The target is the flagellar protein FliT from Rhodanobacter.

Target sequence: MSEGHTSLERALEVSNNMLAAAREGQWDSLPKMEVERAPLLRASHPRDDRSRELLEQLLACNEEMLSLAARARAQIADALSRNGYAHRALNTYVGLGR

Starting minibinder: DDDDDDDDDDDELEEKELEIMLIYLANKFNNYLIGEFLFGDDEEVEKKKKEFKELLKEFVEYYKKLKGVFDEEIDEATKILTEEINEFDKEEN

All structures and binding changes described here were computed, with each variant judged by its predicted interface, and none was measured.

The first variant was L13K+I20L+N30D. In the starting binder, L13 lay against target I76 and L80, I20 against target W27, A69 and A72, and N30 against target L41. The variant ranked far worse, and no reliable pose emerged. Reshaping the side chain beside the target's tryptophan or adding charge at the interface could have been responsible.

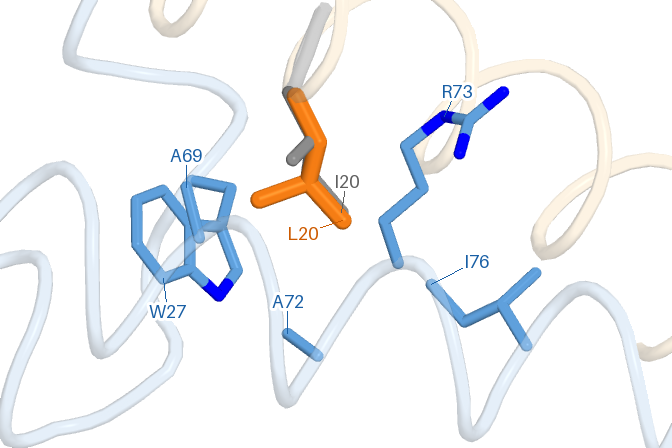
I20L near target W27, A69, A72, R73 and I76, with the old side chain gray, the new one orange and the target's residues blue. Each close-up shows one of several predicted models, with close polar atoms joined by dashes; only those that persist from model to model count as bonds in the text.

In E19L+A77S+I80Q, binder E19 had rested on target W27 and D28, while A77 and I80 only grazed the region around target V35. Predicted affinity was about the same. L19 reached target P31 as well, but binder L22 lost that contact, so the changes may have offset each other.

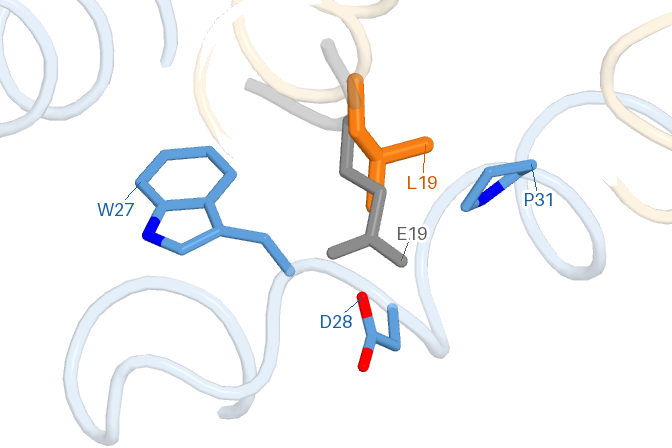
E19L with target W27, D28 and P31.

I20P+E73F+E87D changed binder I20 again, along with E73, which touched target P31 and K32, and E87, which had no steady partner. This variant was predicted to bind far more weakly and could not be placed with confidence. Proline is the natural suspect, since it would disrupt the backbone hydrogen bonding of the binder's first helix.

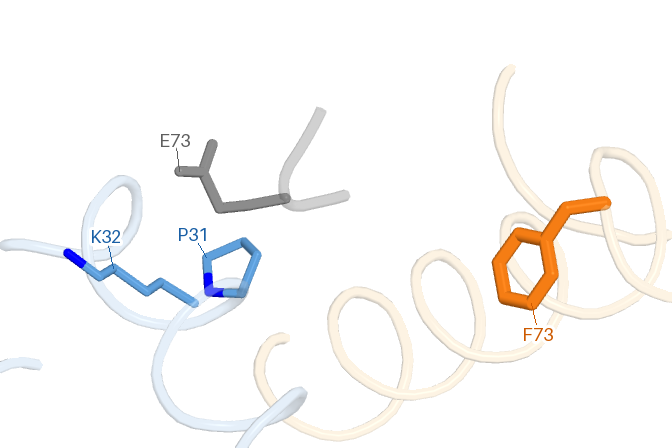
E73F beside target P31 and K32, overlaid on the earlier design's pose.

Next came E17M+M21N+I34W+I80F. Binder E17 formed a salt bridge with target R73, M21 leaned on that arginine, I34 sat against target L55, L58 and L59, and I80 was peripheral. Predicted affinity was far lower, and the pose was uncertain. Tryptophan may have been too bulky for the leucine patch, though the other mutations could have contributed.

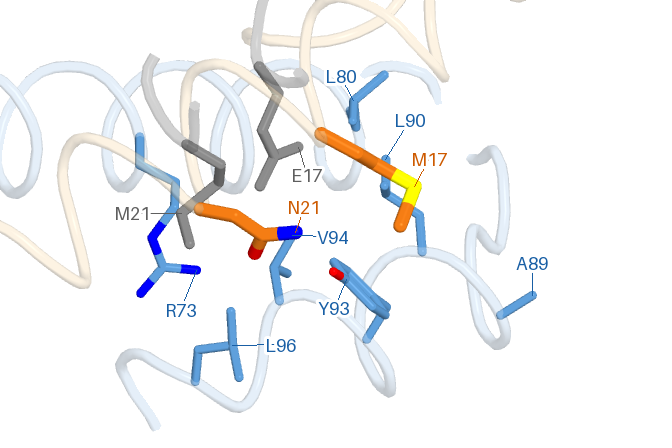
E17M and M21N on the earlier design's pose, with target residues including R73, L80 and L90.

N27Q+I34R+L56V+E58P also altered binder I34. Of the others, N27 hydrogen-bonded to target R37 and contacted N62, M65 and L66, E58 touched target Y93, and L56 had no lasting contact. It ranked far worse, without a dependable pose. A charge among the target's leucines and a proline in the binder's second helix were both plausible causes.

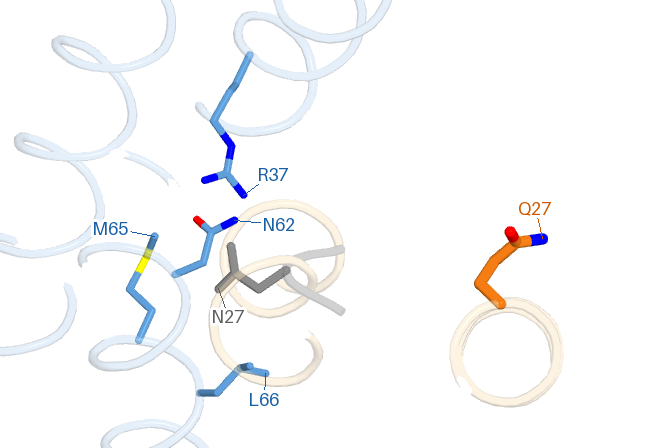
N27Q among target R37, N62, M65 and L66, overlaid on the earlier design's pose.

D10S+M21Q+L25W+F59V replaced binder D10, hydrogen-bonded to target N83; M21, against target R73; F59, with a backbone hydrogen bond to target Y93; and L25, which had no steady partner. The variant was predicted to bind more weakly. Its placement was too uncertain to show which change mattered.

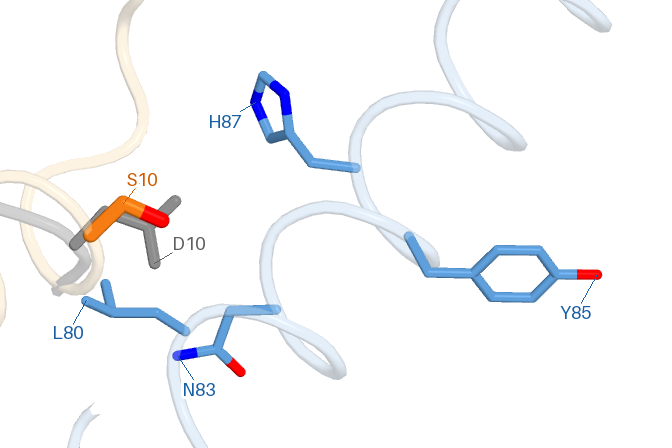
D10S with target L80, N83, Y85 and H87.

In D6Y+N27L+F37D+E87Q, the well-connected binder residues were N27, beside target R37 and N62, and F37, against target H45, R47 and L55; D6 and E87 made little or no contact. The ranking hardly moved. L27 gave up the hydrogen bond to target R37 but stayed on M65 and L66. D37 hydrogen-bonded to target H45 and formed a salt bridge with R47, perhaps compensating for the missing ring.

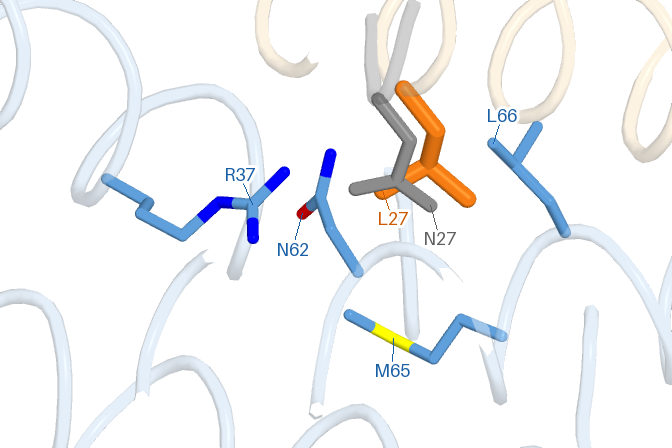
N27L with target R37, N62, M65 and L66.

E19L+N27T+L55A was also made on the starting design, where binder E19 met target W27 and D28, N27 bonded to target R37, and L55 had a backbone hydrogen bond to target Y93. It was predicted to bind more tightly and became the running best. L19 added target P31, T27 kept target N62, M65 and L66 without the R37 bond, and A55 made no steady contact. Leucine plausibly suited the tryptophan and proline better than a glutamate next to target D28, but E19L had already appeared in a neutral variant, so the credit could not be assigned.

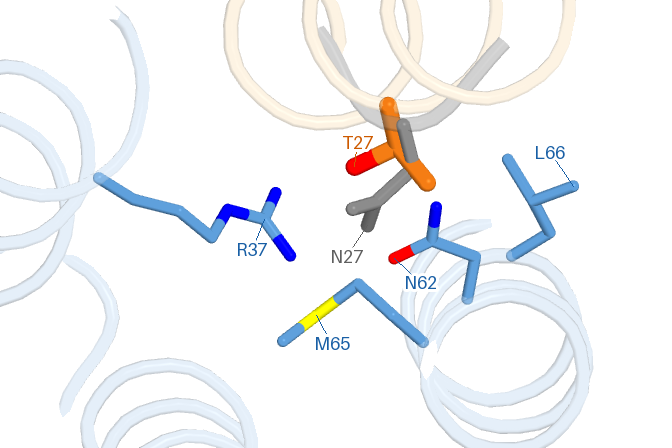
N27T with target R37, N62, M65 and L66.

On this new background, E14L+E36D+D71N changed binder E14, which touched target L80, and two residues with no stable target contacts. Predicted affinity was essentially unchanged. L14 still met target L80 and the other two stayed uninvolved, suggesting tolerant positions.

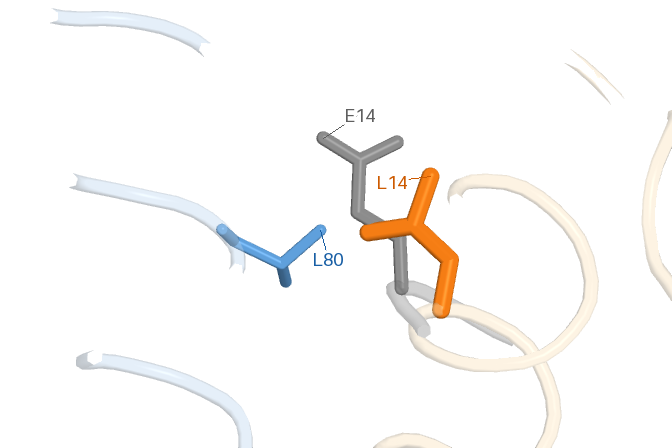
E14L beside target L80.

N31I+L38F+E58D involved binder N31, which lay on target L59 and hydrogen-bonded to N62; L38, against target R52 and L55; and E58, now paired with target R73. The result ranked far worse and had no trustworthy pose. Isoleucine cannot make the asparagine's side-chain hydrogen bond, and the larger ring or shorter acid may also have fitted poorly.

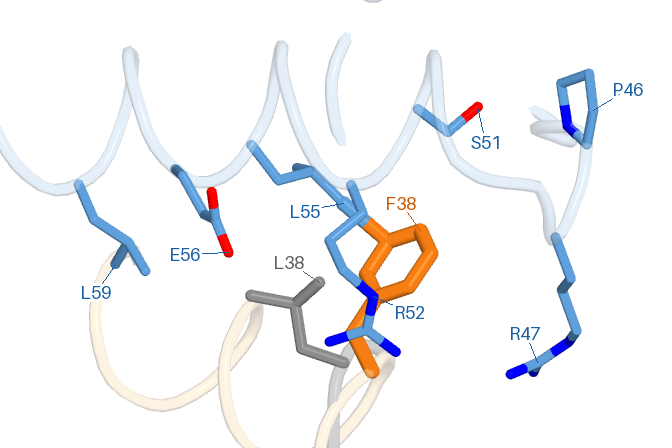
L38F with target residues including R47, R52, L55 and L59.

With E17D+Y24K+I34D, the binder residues replaced were E17, paired with target R73; Y24, on target L66 and A69; and I34, on target L55 and L59. Predicted affinity fell far below that of the running best, and no pose was convincing. Charges against two nonpolar patches would probably have been costly to desolvate.

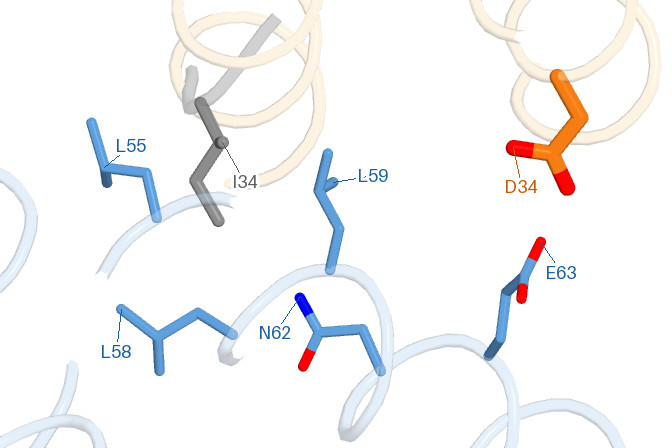
I34D near target L55, L58 and L59, overlaid on the earlier design's pose.

E17W+I23N+N31H+I34M revisited binder E17, N31 and I34 and added I23, which nestled against target L30, P31 and M65. It was predicted to bind far more weakly, again with an unresolved pose. Asparagine seemed a poor match for that hydrophobic surface, although no single mutation could be blamed.

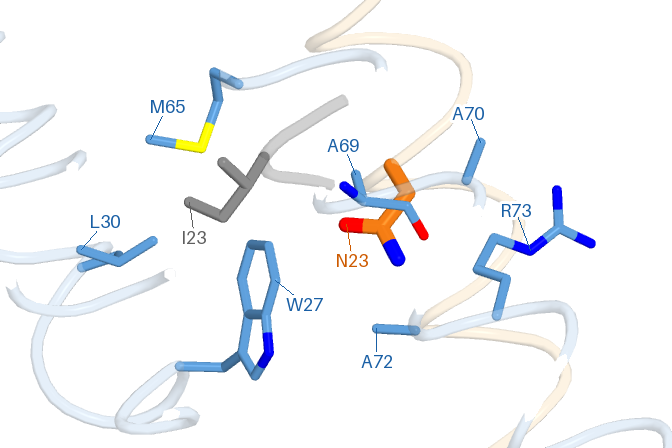
I23N on the earlier design's pose, with target residues including W27, L30 and M65.

In L13M+L33D+L38V, binder L13 had covered target I76, A79 and L80, L33 had brushed target R42, and L38 had met target R52 and L55. This variant ranked far worse and gave no secure placement. Valine may have been too short, and aspartate, a poor helix former, may have unsettled the binding helix.

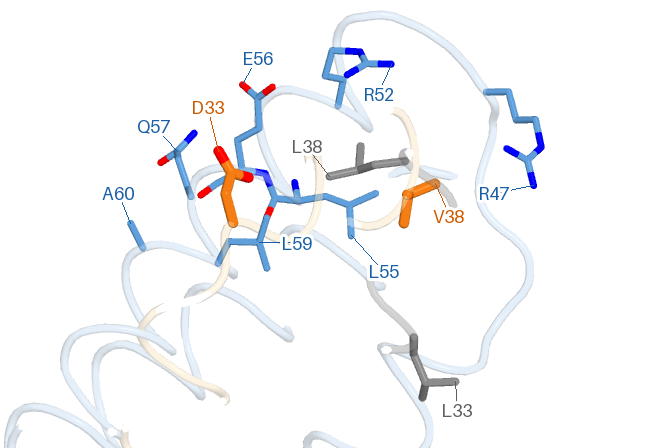
L38V and L33D on the earlier design's pose, with target residues including R47, R52 and L55.

E17Q+Y24I+F37Y changed binder E17, salt-bridged to target R73; Y24, on target L66 and A69; and F37, beside target H45, R47 and L55. Predicted affinity was higher, making this the running best. Q17 kept target I76 but lost the salt bridge, which was evidently dispensable here. I24 added contact with target R73, and Y37 hydrogen-bonded to the backbone of target P46. Either could have helped, but neither was tested alone.

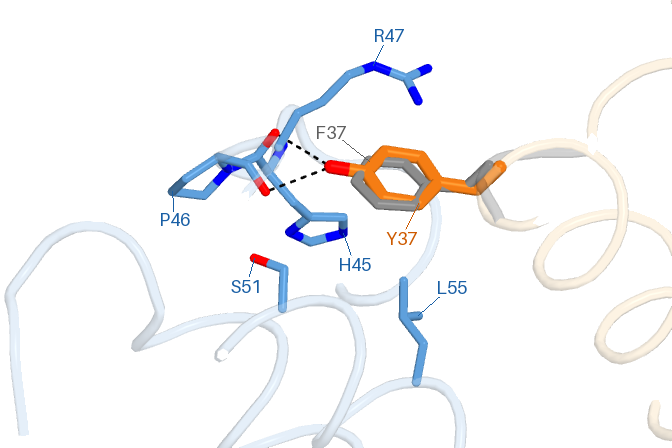
F37Y with target H45, P46, R47, S51 and L55.

E14R+L19V+I20V+K28M followed. Binder E14 touched target L80, L19 and I20 both met target W27, and K28 lay on target L66. The variant was predicted to bind more weakly. R14 and V20 kept their partners, but V19 lost target D28, M28 barely reached target L66, and binder I24 slipped off target R73. The smaller valines may have filled the surface around the tryptophan less well.

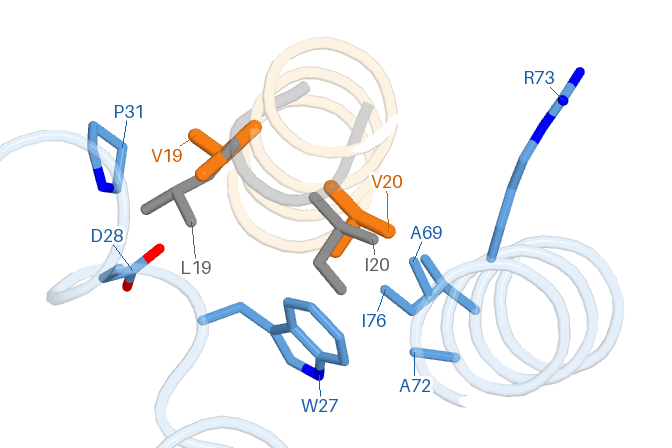
I20V and L19V with target residues including W27, D28, P31 and A69.

N30K+Y37T+E73Q+E84N replaced binder N30, hydrogen-bonded to target E34; Y37, against target R47 and L55; E73, only just reaching target K32; and E84, salt-bridged to target R42. It ranked far worse, with no credible pose. Losing the ring and the salt bridge, or bringing lysine near target R37, might explain the drop.

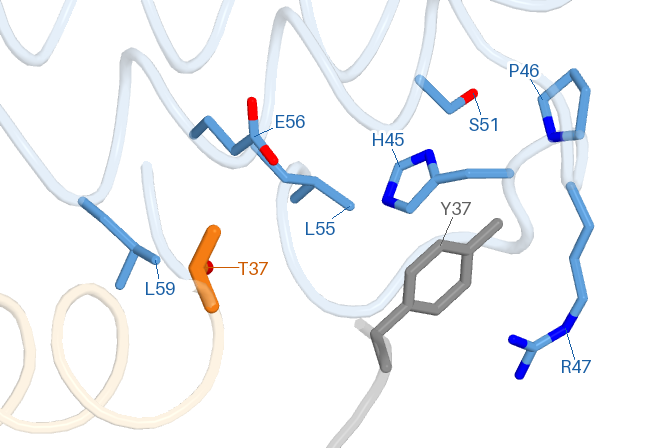
Y37T near target H45, P46, R47 and L55, overlaid on the earlier design's pose.

In I24M+A26Y+I34K, binder I24 had contacted target L66, A69 and R73, A26 target E34, and I34 target L55 and L59. Predicted affinity was far lower and the pose indeterminate. Tyrosine may have crowded the alanine's site. Every replacement of binder I34 had now accompanied a large loss, hinting at a need for both shape and hydrophobicity, though other mutations were always present.

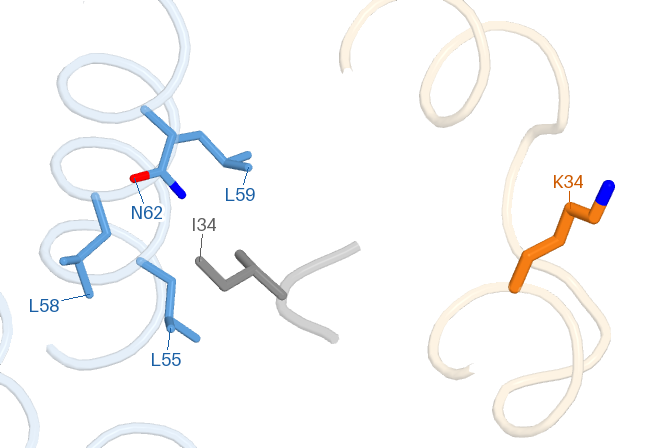
I34K among target L55, L58, L59 and N62, overlaid on the earlier design's pose.

L13K+E14L+Y37F+T78A changed binder L13, on target I76 and L80; E14, on target L80; Y37, bonded to the target P46 backbone; and T78, which had no steady contact. It ranked better and took over as the running best. K13 lay along target A79 and L80, L14 grazed target L80 and L90, and F37 regained target H45 while giving up the P46 bond. A78 stayed uninvolved. These contacts did not clearly explain the gain, but they suggested that the tyrosine hydroxyl was unnecessary and that L13K alone had not sunk the first variant.

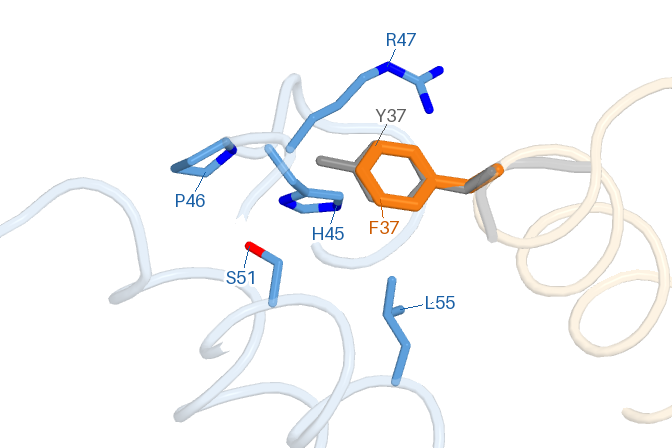
Y37F with target H45, P46, R47, S51 and L55.

In I23M+N30D+D42G, binder I23 had rested on target L30, P31 and M65, N30 had hydrogen-bonded to target E34, and D42 sat in a loop without a steady partner. Predicted affinity was lower. M23 traded target M65 for E34, while D30 gained a salt bridge with target R37 but came close to the like-charged E34. That repulsion, together with contacts lost elsewhere at target P31 and V35, may have outweighed the new ion pair.

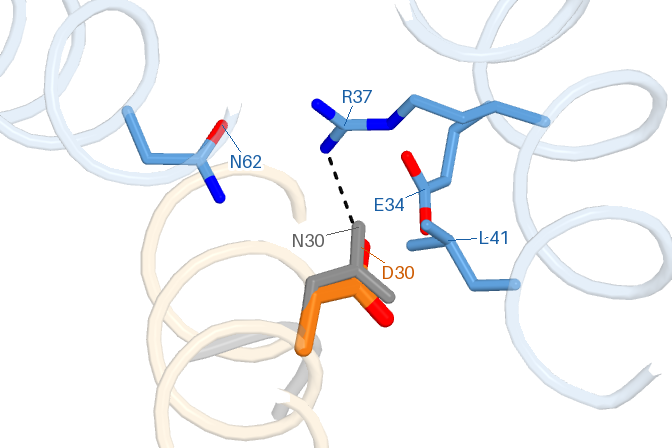
N30D with target E34, R37, L41 and N62.

The best design overall carried L13K+E14L+Q17's parent change E17Q, together with E19L+Y24I+N27T+L55A+T78A, and had its original phenylalanine back at position 37. It ranked far better than the start, with a confidently predicted interface.

Final design: DDDDDDDDDDDEKLEKQLLIMLIILATKFNNYLIGEFLFGDDEEVEKKKKEFKEALKEFVEYYKKLKGVFDEEIDEAAKILTEEINEFDKEEN

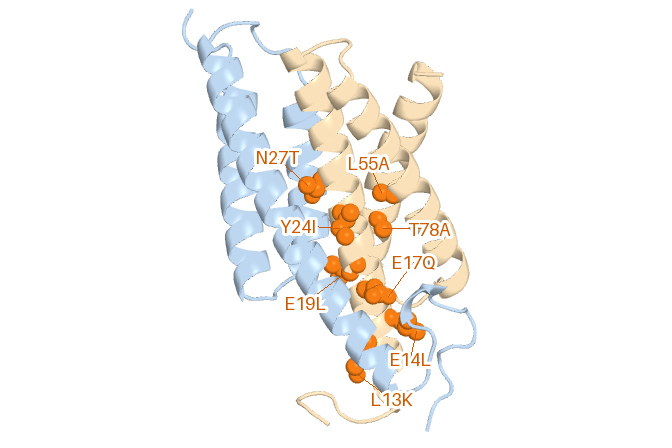
The final complex, with the target pale blue, the binder pale orange and the side chains that differ from the start as orange spheres.

The predictions favored an unbroken first helix laying aliphatic side chains along FliT, with the caveat that mutations always came in groups. Binder L19, I20 and I23 covered the patch formed by target W27, L30 and P31, I24 met target L66 and A69, and I34 and L38 covered the region around target L55. The best designs had an aromatic ring at binder position 37 beside target R47, though aspartate was tolerated in one variant.

Between these patches, the predictions favored compact, neutral polar residues: binder T27 and N31 at target N62, and N30 at target E34. At the edges, binder D10 hydrogen-bonded to target N83, and binder E58, E73 and E84 paired with target R73, K32 and R42, while binder positions 13, 14 and 17 accepted more than one chemistry. The changes to avoid, by these predictions, were prolines within helices, charges against the nonpolar patches or at binder position 30, and departures from the side chains at binder positions 20, 23, 31, 34 and 38.